# Mutations in an antibody Fv against a putative bacterial endonuclease

The site on this putative bacterial endonuclease posed a problem of mixed charge. Arginines and a lysine lay among acidic and polar residues, with only modest hydrophobic surface between them. A binder covering such a site must replace the water around charged groups with suitable partners while still fitting closely.

Target sequence: MVYTYIVRCADGTLYTGWTVDVPARMAAHNAGHGARYTRGRLPVTLVYTEEHPTRRQAQQREAAIKKLSRKAKEQLLQQTGETENDEKHKQFDCSKLT

Starting Fv sequence: VH: QVQLVQSGAEVKKPGSSVKVSCKASGGTFGSYSYHWVRQAPGQGLEWMGEIFPKYGVTDYNQRFKGRVTITADESTSTAYMELSSLRSEDTAVYYCAREDPWDEGGYLDIWGQGTLVTVSS VL: DIVMTQTPLSLSVTPGQPASISCRSSQSLLEDDDINFLHWYLQKPGQSPQLLIYEASNRASGVPDRFSGSGSGTDFTLKISRVEAEDVGVYYCMQGFILPDTFGQGTKLEIK

Backbone model:
């Protein structure tokens, strides 16, 4: 699976990306080896993930999310939190990831 | 110091298949994605597909729908591209190339030497 | 698929003179008002392509500073300030923004 994700940066801005390995990508961001946008805005916190079967689909979704207003992105985060409870992937519960 | 070394030139008949290898040396194989790009004689570059060996994720150019299979073997640090149902227009040099998936640029930093595949009766 | 259009398709340049190659994409390659997913490659005669410029304007390791890239969004330019004999070959732009990766048609640079 390939993932489209959103992180919240230290300055409160949202950054959207794609990856094949979400934990590894978050570690890279917070080690300063991630995107140029996030390197100046550390630490980042993962706030959204979406699964896709291919990189092309994840990239298409990334591009679509990047066109959303900040308000629309925040609404997306809220809707995902409300629906994650019926699947194997939940809104992030830090107690389970430690 | 990283090199991509490809298998040698091949001559094939129409309707057969070819499998080209791409061995990575001097670096970590599974940390990168590997792409296949071909070039027909006197023509430009055409992207065929990619693999992320560590994750087993592939993507293909739809123009090759069903004819291209890309695989990798982490134990030998080797990527493979197989093209089936060969036609004369598949005569080309086939390149493998590497992308760092952790870099946001989406560029191919290291290229193999190319493998000439000639399809003729 | 993102279409990449190069102009000119062929250039003949006197040594020591400048050269300029244009690349236009069918949609913007700019992410977050920061990174352009536009890259330049040189294929010298009989060789595989090699990376020249990444992210529109960054020279790859070992590339002489007479090569420079500029542009953003949909319009990009590769410039060679003083063409040398070793610069002959075919120049390709490529977008790495959304798969499939796509290339311009190529620009053949020759010395006259």
């Amino acid at each position: 699976m390939v993932y489209t994700y959103i992180v919240r940066c230290a300055d409160g801005t949202l950054y959207t990306g794609w990856t094949v390995d979400v934990p590894a990508r978050m570690a890279a961001h917070n080690a300063g080896h991630g995107a140029r946008y996030t390197r100046g805005r550390l630490p980042v916190t993962l706030v959204y993930t979406e699964e896709h079967p291919t990189r092309r689909q994840a990239q298409q979704r990334e591009a679509a999310i990047k066109k959303l207003s900040r308000k629309a992105k925040e609404q997306l985060l809220q809707q995902t939190g409300e629906t994650e409870n019926d699947e194997k992937h939940k809104q992030f519960d830090c107690s389970k990831l430690t | 110091q990283v090199q991509l070394v490809q298998s040698g030139a091949e001559v094939k008949k129409p309707g057969s298949s070819v499998k080209v290898s791409c061995k990575a040396s001097g670096g970590t194989f599974g940390s990168y994605s590997y792409h296949w790009v071909r070039q027909a004689p006197g023509q430009g570059l055409e992207w065929m597909g990619e693999i992320f060996p560590k994750y087993g994720v592939t993507d293909y150019n739809q123009r090759f729908k069903g004819r291209v299979t890309i695989t990798a073997d982490e134990s030998t640090s080797t990527a493979y591209m197989e093209l089936s149902s060969l036609r004369s227009e598949d005569t080309a040099v086939y390149y493998c190339a590497r992308e760092d998936p952790w870099d946001e640029g989406g560029y191919l930093d290291i290229w193999g030497q190319g493998t000439l595949v000639t399809v003729s009766s | 698929d993102i279409v990449m259009t190069q102009t000119p398709l062929s250039l003949s340049v006197t040594p020591g003179q400048p050269a300029s190659i244009s690349c236009r994409s069918s949609q913007s390659l700019l992410e977050d008002d920061d990174i352009n997913f536009l890259h330049w490659y040189l294929q010298k005669p009989g060789q595989s392509p090699q990376l020249l410029i990444y992210e529109a304007s960054n020279r790859a390791s070992g590339v002489p500073d007479r090569f420079s890239g500029s542009g953003s969004g949909t319009d990009f330019t590769l410039k060679i300030s003083r063409v040398e004999a070793e610069d002959v070959g075919v120049y390709y732009c490529m977008q790495g923004f959304i798969l499939p990766d796509t290339f311009g048609q190529g620009t053949k640079l020759e010395i006259k």

Binder residues are marked HC (heavy chain) or LC (light chain), and unmarked residues belong to the target. Numbering is sequential along each chain and follows no antibody scheme. All structures and effects were computed, and none was confirmed by experiment.

Each variant was made from, and compared with, the best design so far, initially the starting Fv.

1. LC Leu99 to Thr was a predicted gain for binding. In CDR-L3, the leucine had rested against target Arg55 and hydrogen bonded to Gln59 through its backbone. Threonine kept these contacts and added a hydrogen bond to the backbone of Arg56. That bond may have outweighed the loss of contact between HC Val57 and Val2, and of the bond from HC Asp59 to the Arg55 backbone. The mutation was carried forward.

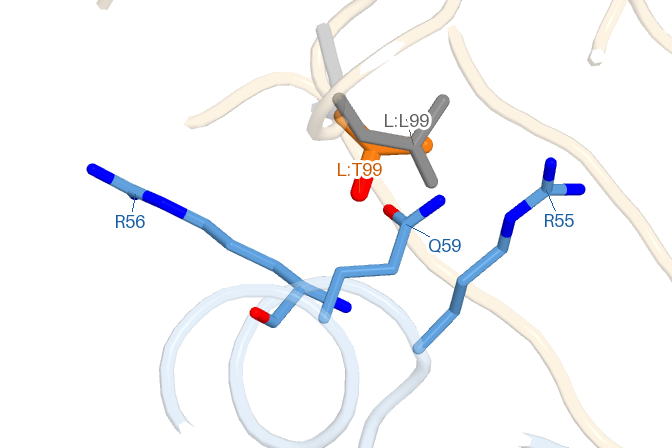
LC Leu99 to Thr, with the old side chain in gray, the new one in orange, and target Arg55, Arg56 and Gln59 in blue. Only one of the repeated predictions is pictured each time, with dashes for its possible hydrogen bonds; the text counts only contacts that most of the models share.

2. The binder was changed by HC Gly106 to Arg. What followed for predicted binding was impairment. This CDR-H3 glycine had only grazed target Arg55, whereas arginine placed a positive charge close to it, and HC Phe52 lost its contact with Arg55. In this setting, repulsion and disturbed packing plausibly outweighed the contacts gained elsewhere. The mutation was set aside.

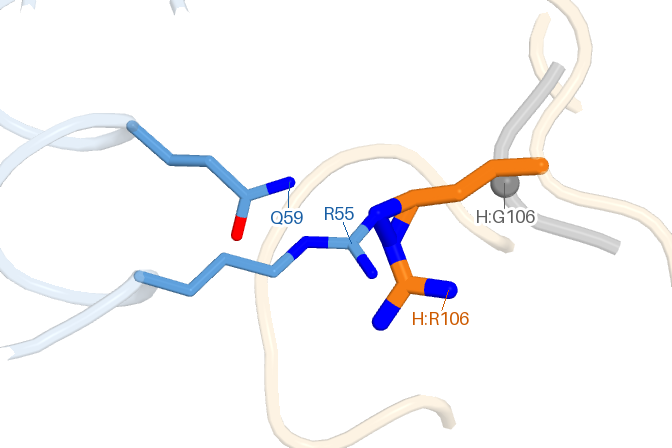
HC Gly106 to Arg, shown with target Arg55 and Gln59.

3. As modelled, HC Gly105 to Tyr together with HC Gly106 to Arg was a gain for binding. The arginine still lay near target Arg55 but now formed a salt bridge with Glu62. HC Glu104 also settled against Arg36, while LC Glu31 lost its salt bridge to Lys66. Neither glycine nor tyrosine at HC position 105 made a stable target contact, yet the tyrosine was the only difference from variant 2. It may have acted indirectly, restricting a flexible loop so that the arginine met an acidic partner, although it was never tested alone. Both mutations were kept.

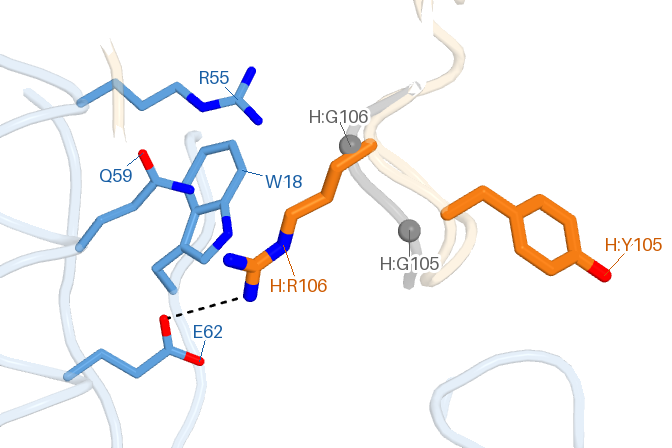
HC Gly105 to Tyr and HC Gly106 to Arg, shown with target Trp18, Arg55, Gln59 and Glu62.

4. LC Ile98 to Tyr was a large predicted loss for binding. The CDR-L3 isoleucine had fitted against target Gln59 and Gln60, whereas tyrosine met Ala63 instead. HC Phe52 also lost contact with Trp18 and Arg55. The longer, flat side chain probably could not occupy the space beside the glutamines and unsettled the wider interface. Isoleucine was retained.

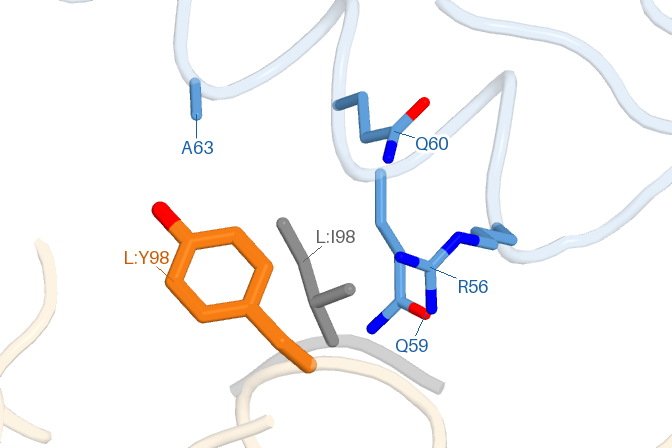
LC Ile98 to Tyr, shown with target Arg56, Gln59, Gln60 and Ala63.

5. The binder was altered by HC Trp102 to Tyr, and predicted binding was strongly impaired. The CDR-H3 tryptophan had lain across Ala24 and Arg25 in a target helix. Tyrosine preserved the Ala24 contact and the backbone hydrogen bond to Arg25 but no longer packed against that arginine. An indole offers a broader face to an arginine side chain than a phenol does, which may explain the difference. Tryptophan stayed.

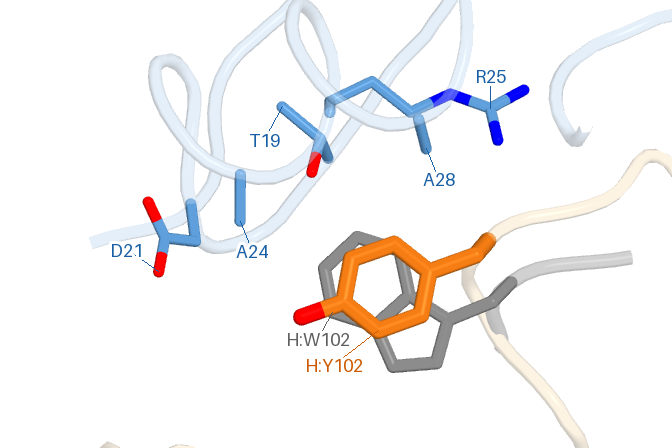
HC Trp102 to Tyr, shown with target Thr19, Asp21, Ala24, Arg25 and Ala28.

6. By the prediction, HC Tyr55 to Phe was a large loss for binding. Either ring at this CDR-H2 position lay against target Val20 and Asp21, but only tyrosine hydrogen bonded to Asp21. A new salt bridge from HC Lys54 to Asp21 did not make up the deficit. Because the mutation removed only a hydroxyl, its bond was the likeliest cause, although the contacts of HC Glu104 also shifted. The variant was dropped.

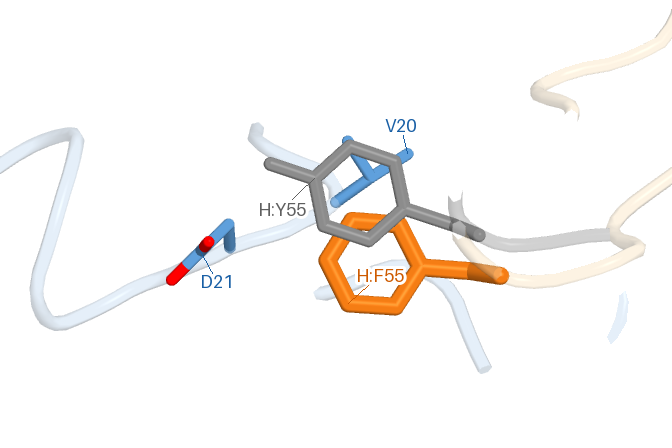
HC Tyr55 to Phe, shown with target Val20 and Asp21.

7. HC Arg106 to Lys combined with LC Asp32 to Pro was a large predicted loss for binding. The arginine had formed a salt bridge with target Glu62, and the CDR-L1 aspartate with Lys66. The variant could not be placed reliably on the target, so its new contacts were unknown. Proline removes the charge and constrains the backbone, while lysine keeps the charge but alters hydrogen bonding geometry. Either could have contributed, and neither was kept.

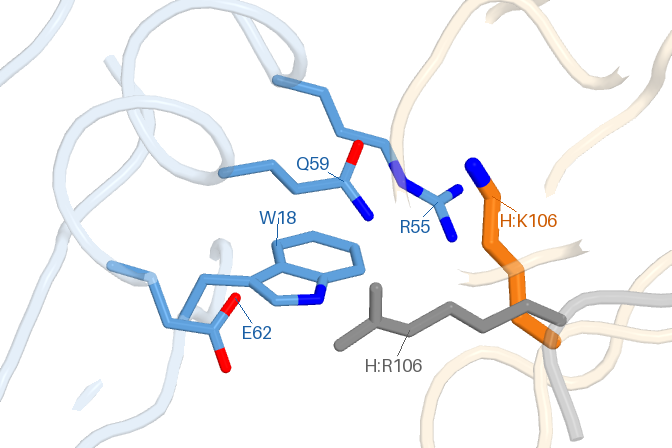
HC Arg106 to Lys, shown with target Trp18, Arg55, Gln59 and Glu62.

8. The binder was changed by LC Ile98 to Leu. What followed was a large impairment of computed binding. Leucine still touched target Gln59 but gave up Gln60. The adjacent LC Thr99 lost its bond to the Arg56 backbone, and HC Phe52 again parted from Trp18 and Arg55. Since an isomer fared poorly, as the larger tyrosine had, the position appeared to depend on the particular shape of isoleucine, which was retained.

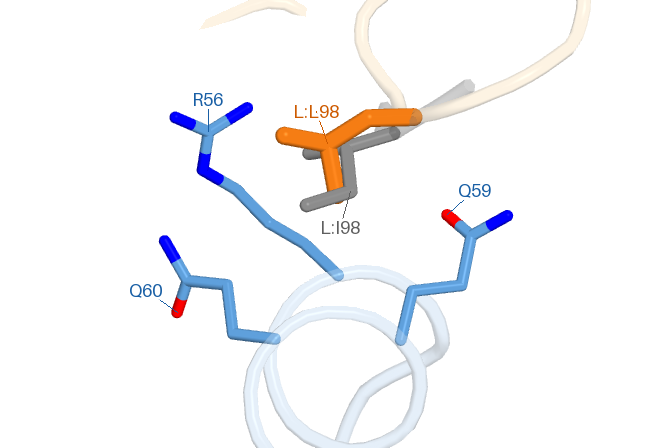
LC Ile98 to Leu, shown with target Arg56, Gln59 and Gln60.

9. As computed, LC Glu31 to Arg was a large loss for binding. This CDR-L1 glutamate had rested against target Lys66, close to the like charge of Glu62. Reversing its charge could in principle have relieved that repulsion, but no dependable binding arrangement emerged. A bulky cation beside Lys66 may have been the greater liability, though there were no contacts to confirm this. Glutamate stayed.

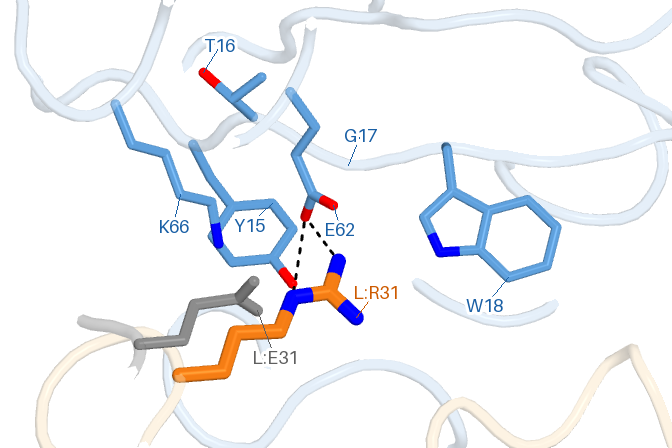
LC Glu31 to Arg, shown with target residues including Tyr15, Trp18, Glu62 and Lys66.

10. HC Glu50 to Ala together with LC Ile35 to Leu was a predicted loss for binding. In CDR-H2, alanine gave up the salt bridge to target Arg55 and made no lasting contact of its own, while HC Phe52 lost its packing against Trp18 and Arg55. In CDR-L1, isoleucine and leucine alike only brushed Arg36. The missing salt bridge was a plausible cause, but the mutations were not tested separately. Both were discarded.

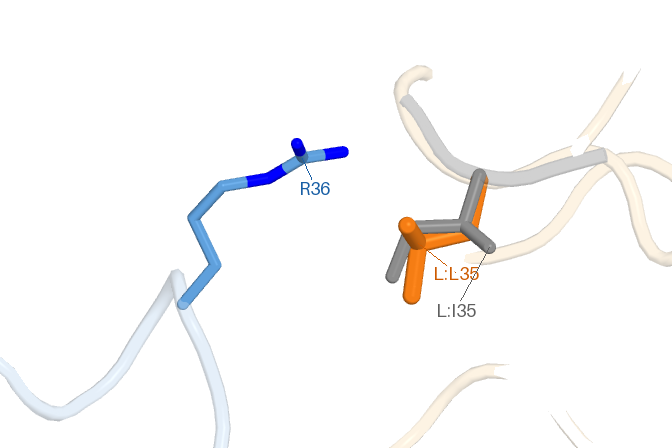
LC Ile35 to Leu, shown with target Arg36.

11. The binder was altered by LC Thr99 to Val, and modelled binding fell sharply. Valine packed against target Arg55 and Arg56 and kept the backbone bond to Gln59, but the hydrogen bond to the Arg56 backbone disappeared. HC Glu104 also lost its hold on Arg36. Valine has nearly the shape of threonine, which suggested that a side chain this short needed a hydroxyl here. The mutation was not carried forward.

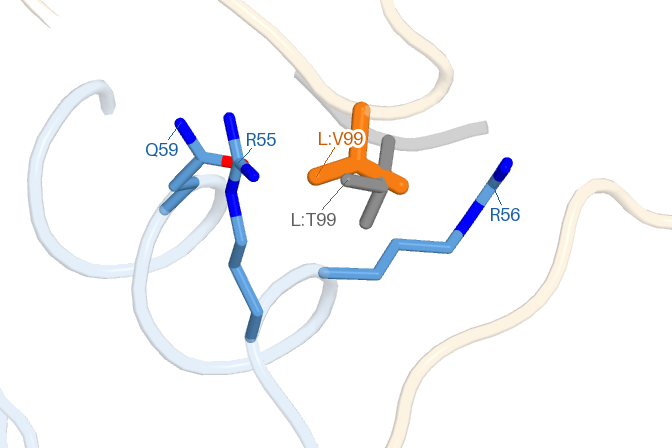
LC Thr99 to Val, shown with target Arg55, Arg56 and Gln59.

12. By the prediction, HC Glu104 to Leu was a large loss for binding. The CDR-H3 glutamate had lain against target Ala35 and Arg36 and hydrogen bonded to the Arg36 backbone. With leucine, the position of the Fv was too uncertain to assign contacts. A nonpolar side chain cannot make that bond and presumably suited the basic surroundings poorly. Glutamate was retained.

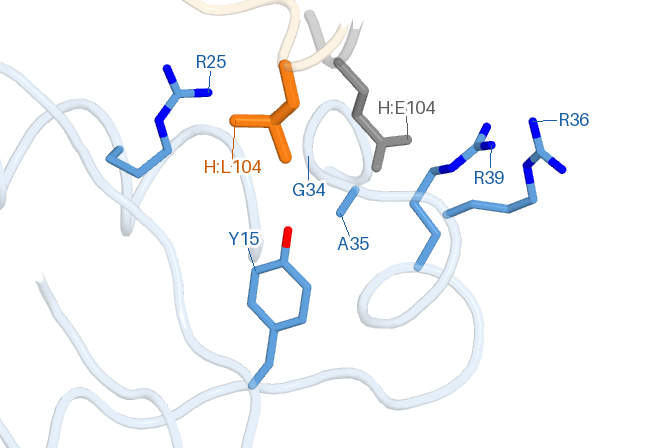
HC Glu104 to Leu, shown with target residues including Tyr15, Arg25, Ala35 and Arg36.

13. LC Thr99 to Leu, a return to the starting residue, was a predicted gain for binding. Threonine's bond to the target Arg56 backbone was lost, but leucine packed against both Arg55 and Arg56 and bonded through its own backbone to Arg56 and Gln59. HC Asp59 also regained its bond to the Arg55 backbone. Leucine had not engaged Arg56 in the starting design, so the intervening CDR-H3 mutations may have shifted the fit enough to reverse the preference seen in variant 1. Valine, being shorter, perhaps could not support the same arrangement. Leucine was carried forward.

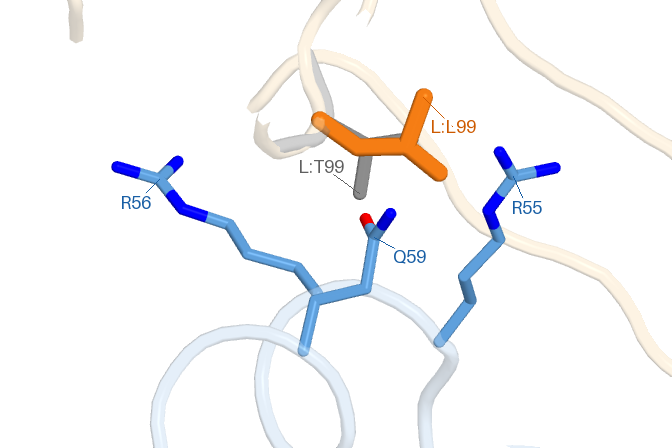
LC Thr99 to Leu, shown with target Arg55, Arg56 and Gln59.

14. The binder was changed by HC Tyr55 to Asp and LC Asp34 to Phe. What followed for predicted binding was severe impairment. The first mutation replaced a ring that contacted target Val20 and bonded to Asp21 with a charge likely to repel Asp21. The second removed the CDR-L1 carboxylate that had paired with Arg36. No reliable complex was obtained, and the loss could not be apportioned between them. Neither was kept.

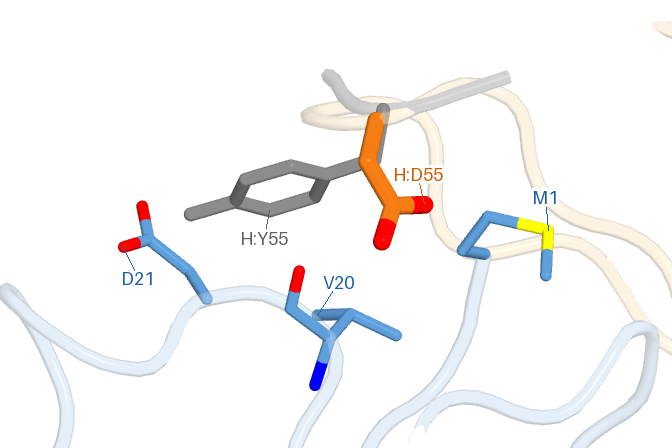
HC Tyr55 to Asp, with the variant laid onto the earlier design's pose, shown with target Met1, Val20 and Asp21.

15. As modelled, HC Trp102 to Tyr, now alongside LC Leu99, was a loss for binding. Tyrosine again kept the contact with target Ala24 and the backbone bond to Arg25 while losing the packing against Arg25. The drop was less marked than in variant 5, but the recurring pattern supported a preference for the larger ring. Tryptophan was retained.

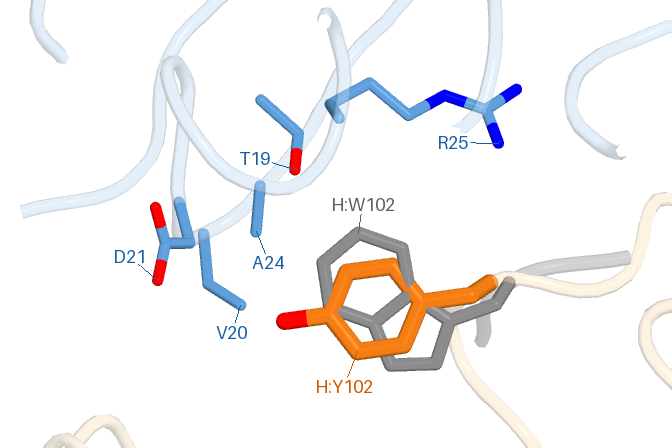
HC Trp102 to Tyr, shown with target Thr19, Val20, Asp21, Ala24 and Arg25.

Variant 13 was the best design overall, with a confidently modelled interface and far better predicted binding than the starting Fv. It differed from the start only by HC Gly105 to Tyr and HC Gly106 to Arg.

Final Fv sequence: VH: QVQLVQSGAEVKKPGSSVKVSCKASGGTFGSYSYHWVRQAPGQGLEWMGEIFPKYGVTDYNQRFKGRVTITADESTSTAYMELSSLRSEDTAVYYCAREDPWDEYRYLDIWGQGTLVTVSS VL: DIVMTQTPLSLSVTPGQPASISCRSSQSLLEDDDINFLHWYLQKPGQSPQLLIYEASNRASGVPDRFSGSGSGTDFTLKISRVEAEDVGVYYCMQGFILPDTFGQGTKLEIK

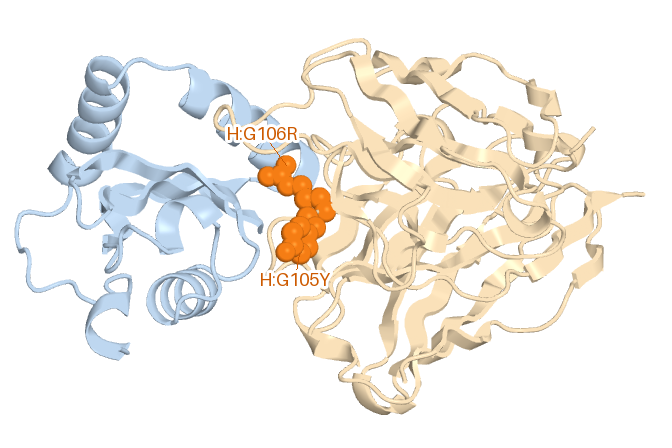
The whole final complex, with the target in pale blue, the binder in pale orange and the side chains that differ from the start as orange spheres.

The predictions favored a binder that met the target's basic residues with carboxylates. HC Glu50 and HC Glu99 paired with Arg55, HC Glu104 and LC Asp34 with Arg36, LC Asp32 with Lys66, and the framework residue LC Asp1 with Arg56, although most of these pairings were not tested individually. HC Arg106 supplied a positive partner for Glu62, but was favored only when accompanied by HC Tyr105.

Among these charges, the predictions favored specific shapes: the broad ring of HC Trp102 over Ala24 and Arg25, the ring and hydroxyl of HC Tyr55 at Val20 and Asp21, and the branched LC Ile98 against Gln59 and Gln60. HC Phe52 covered Trp18, Val20 and Arg55. At LC position 99, threonine was preferred with the original CDR-H3 and leucine with the final one. The changes to avoid were removing or reversing acidic charges beside basic target residues, shrinking the ring of HC Trp102, dropping the hydroxyl of HC Tyr55, reshaping LC Ile98 and placing valine at LC position 99.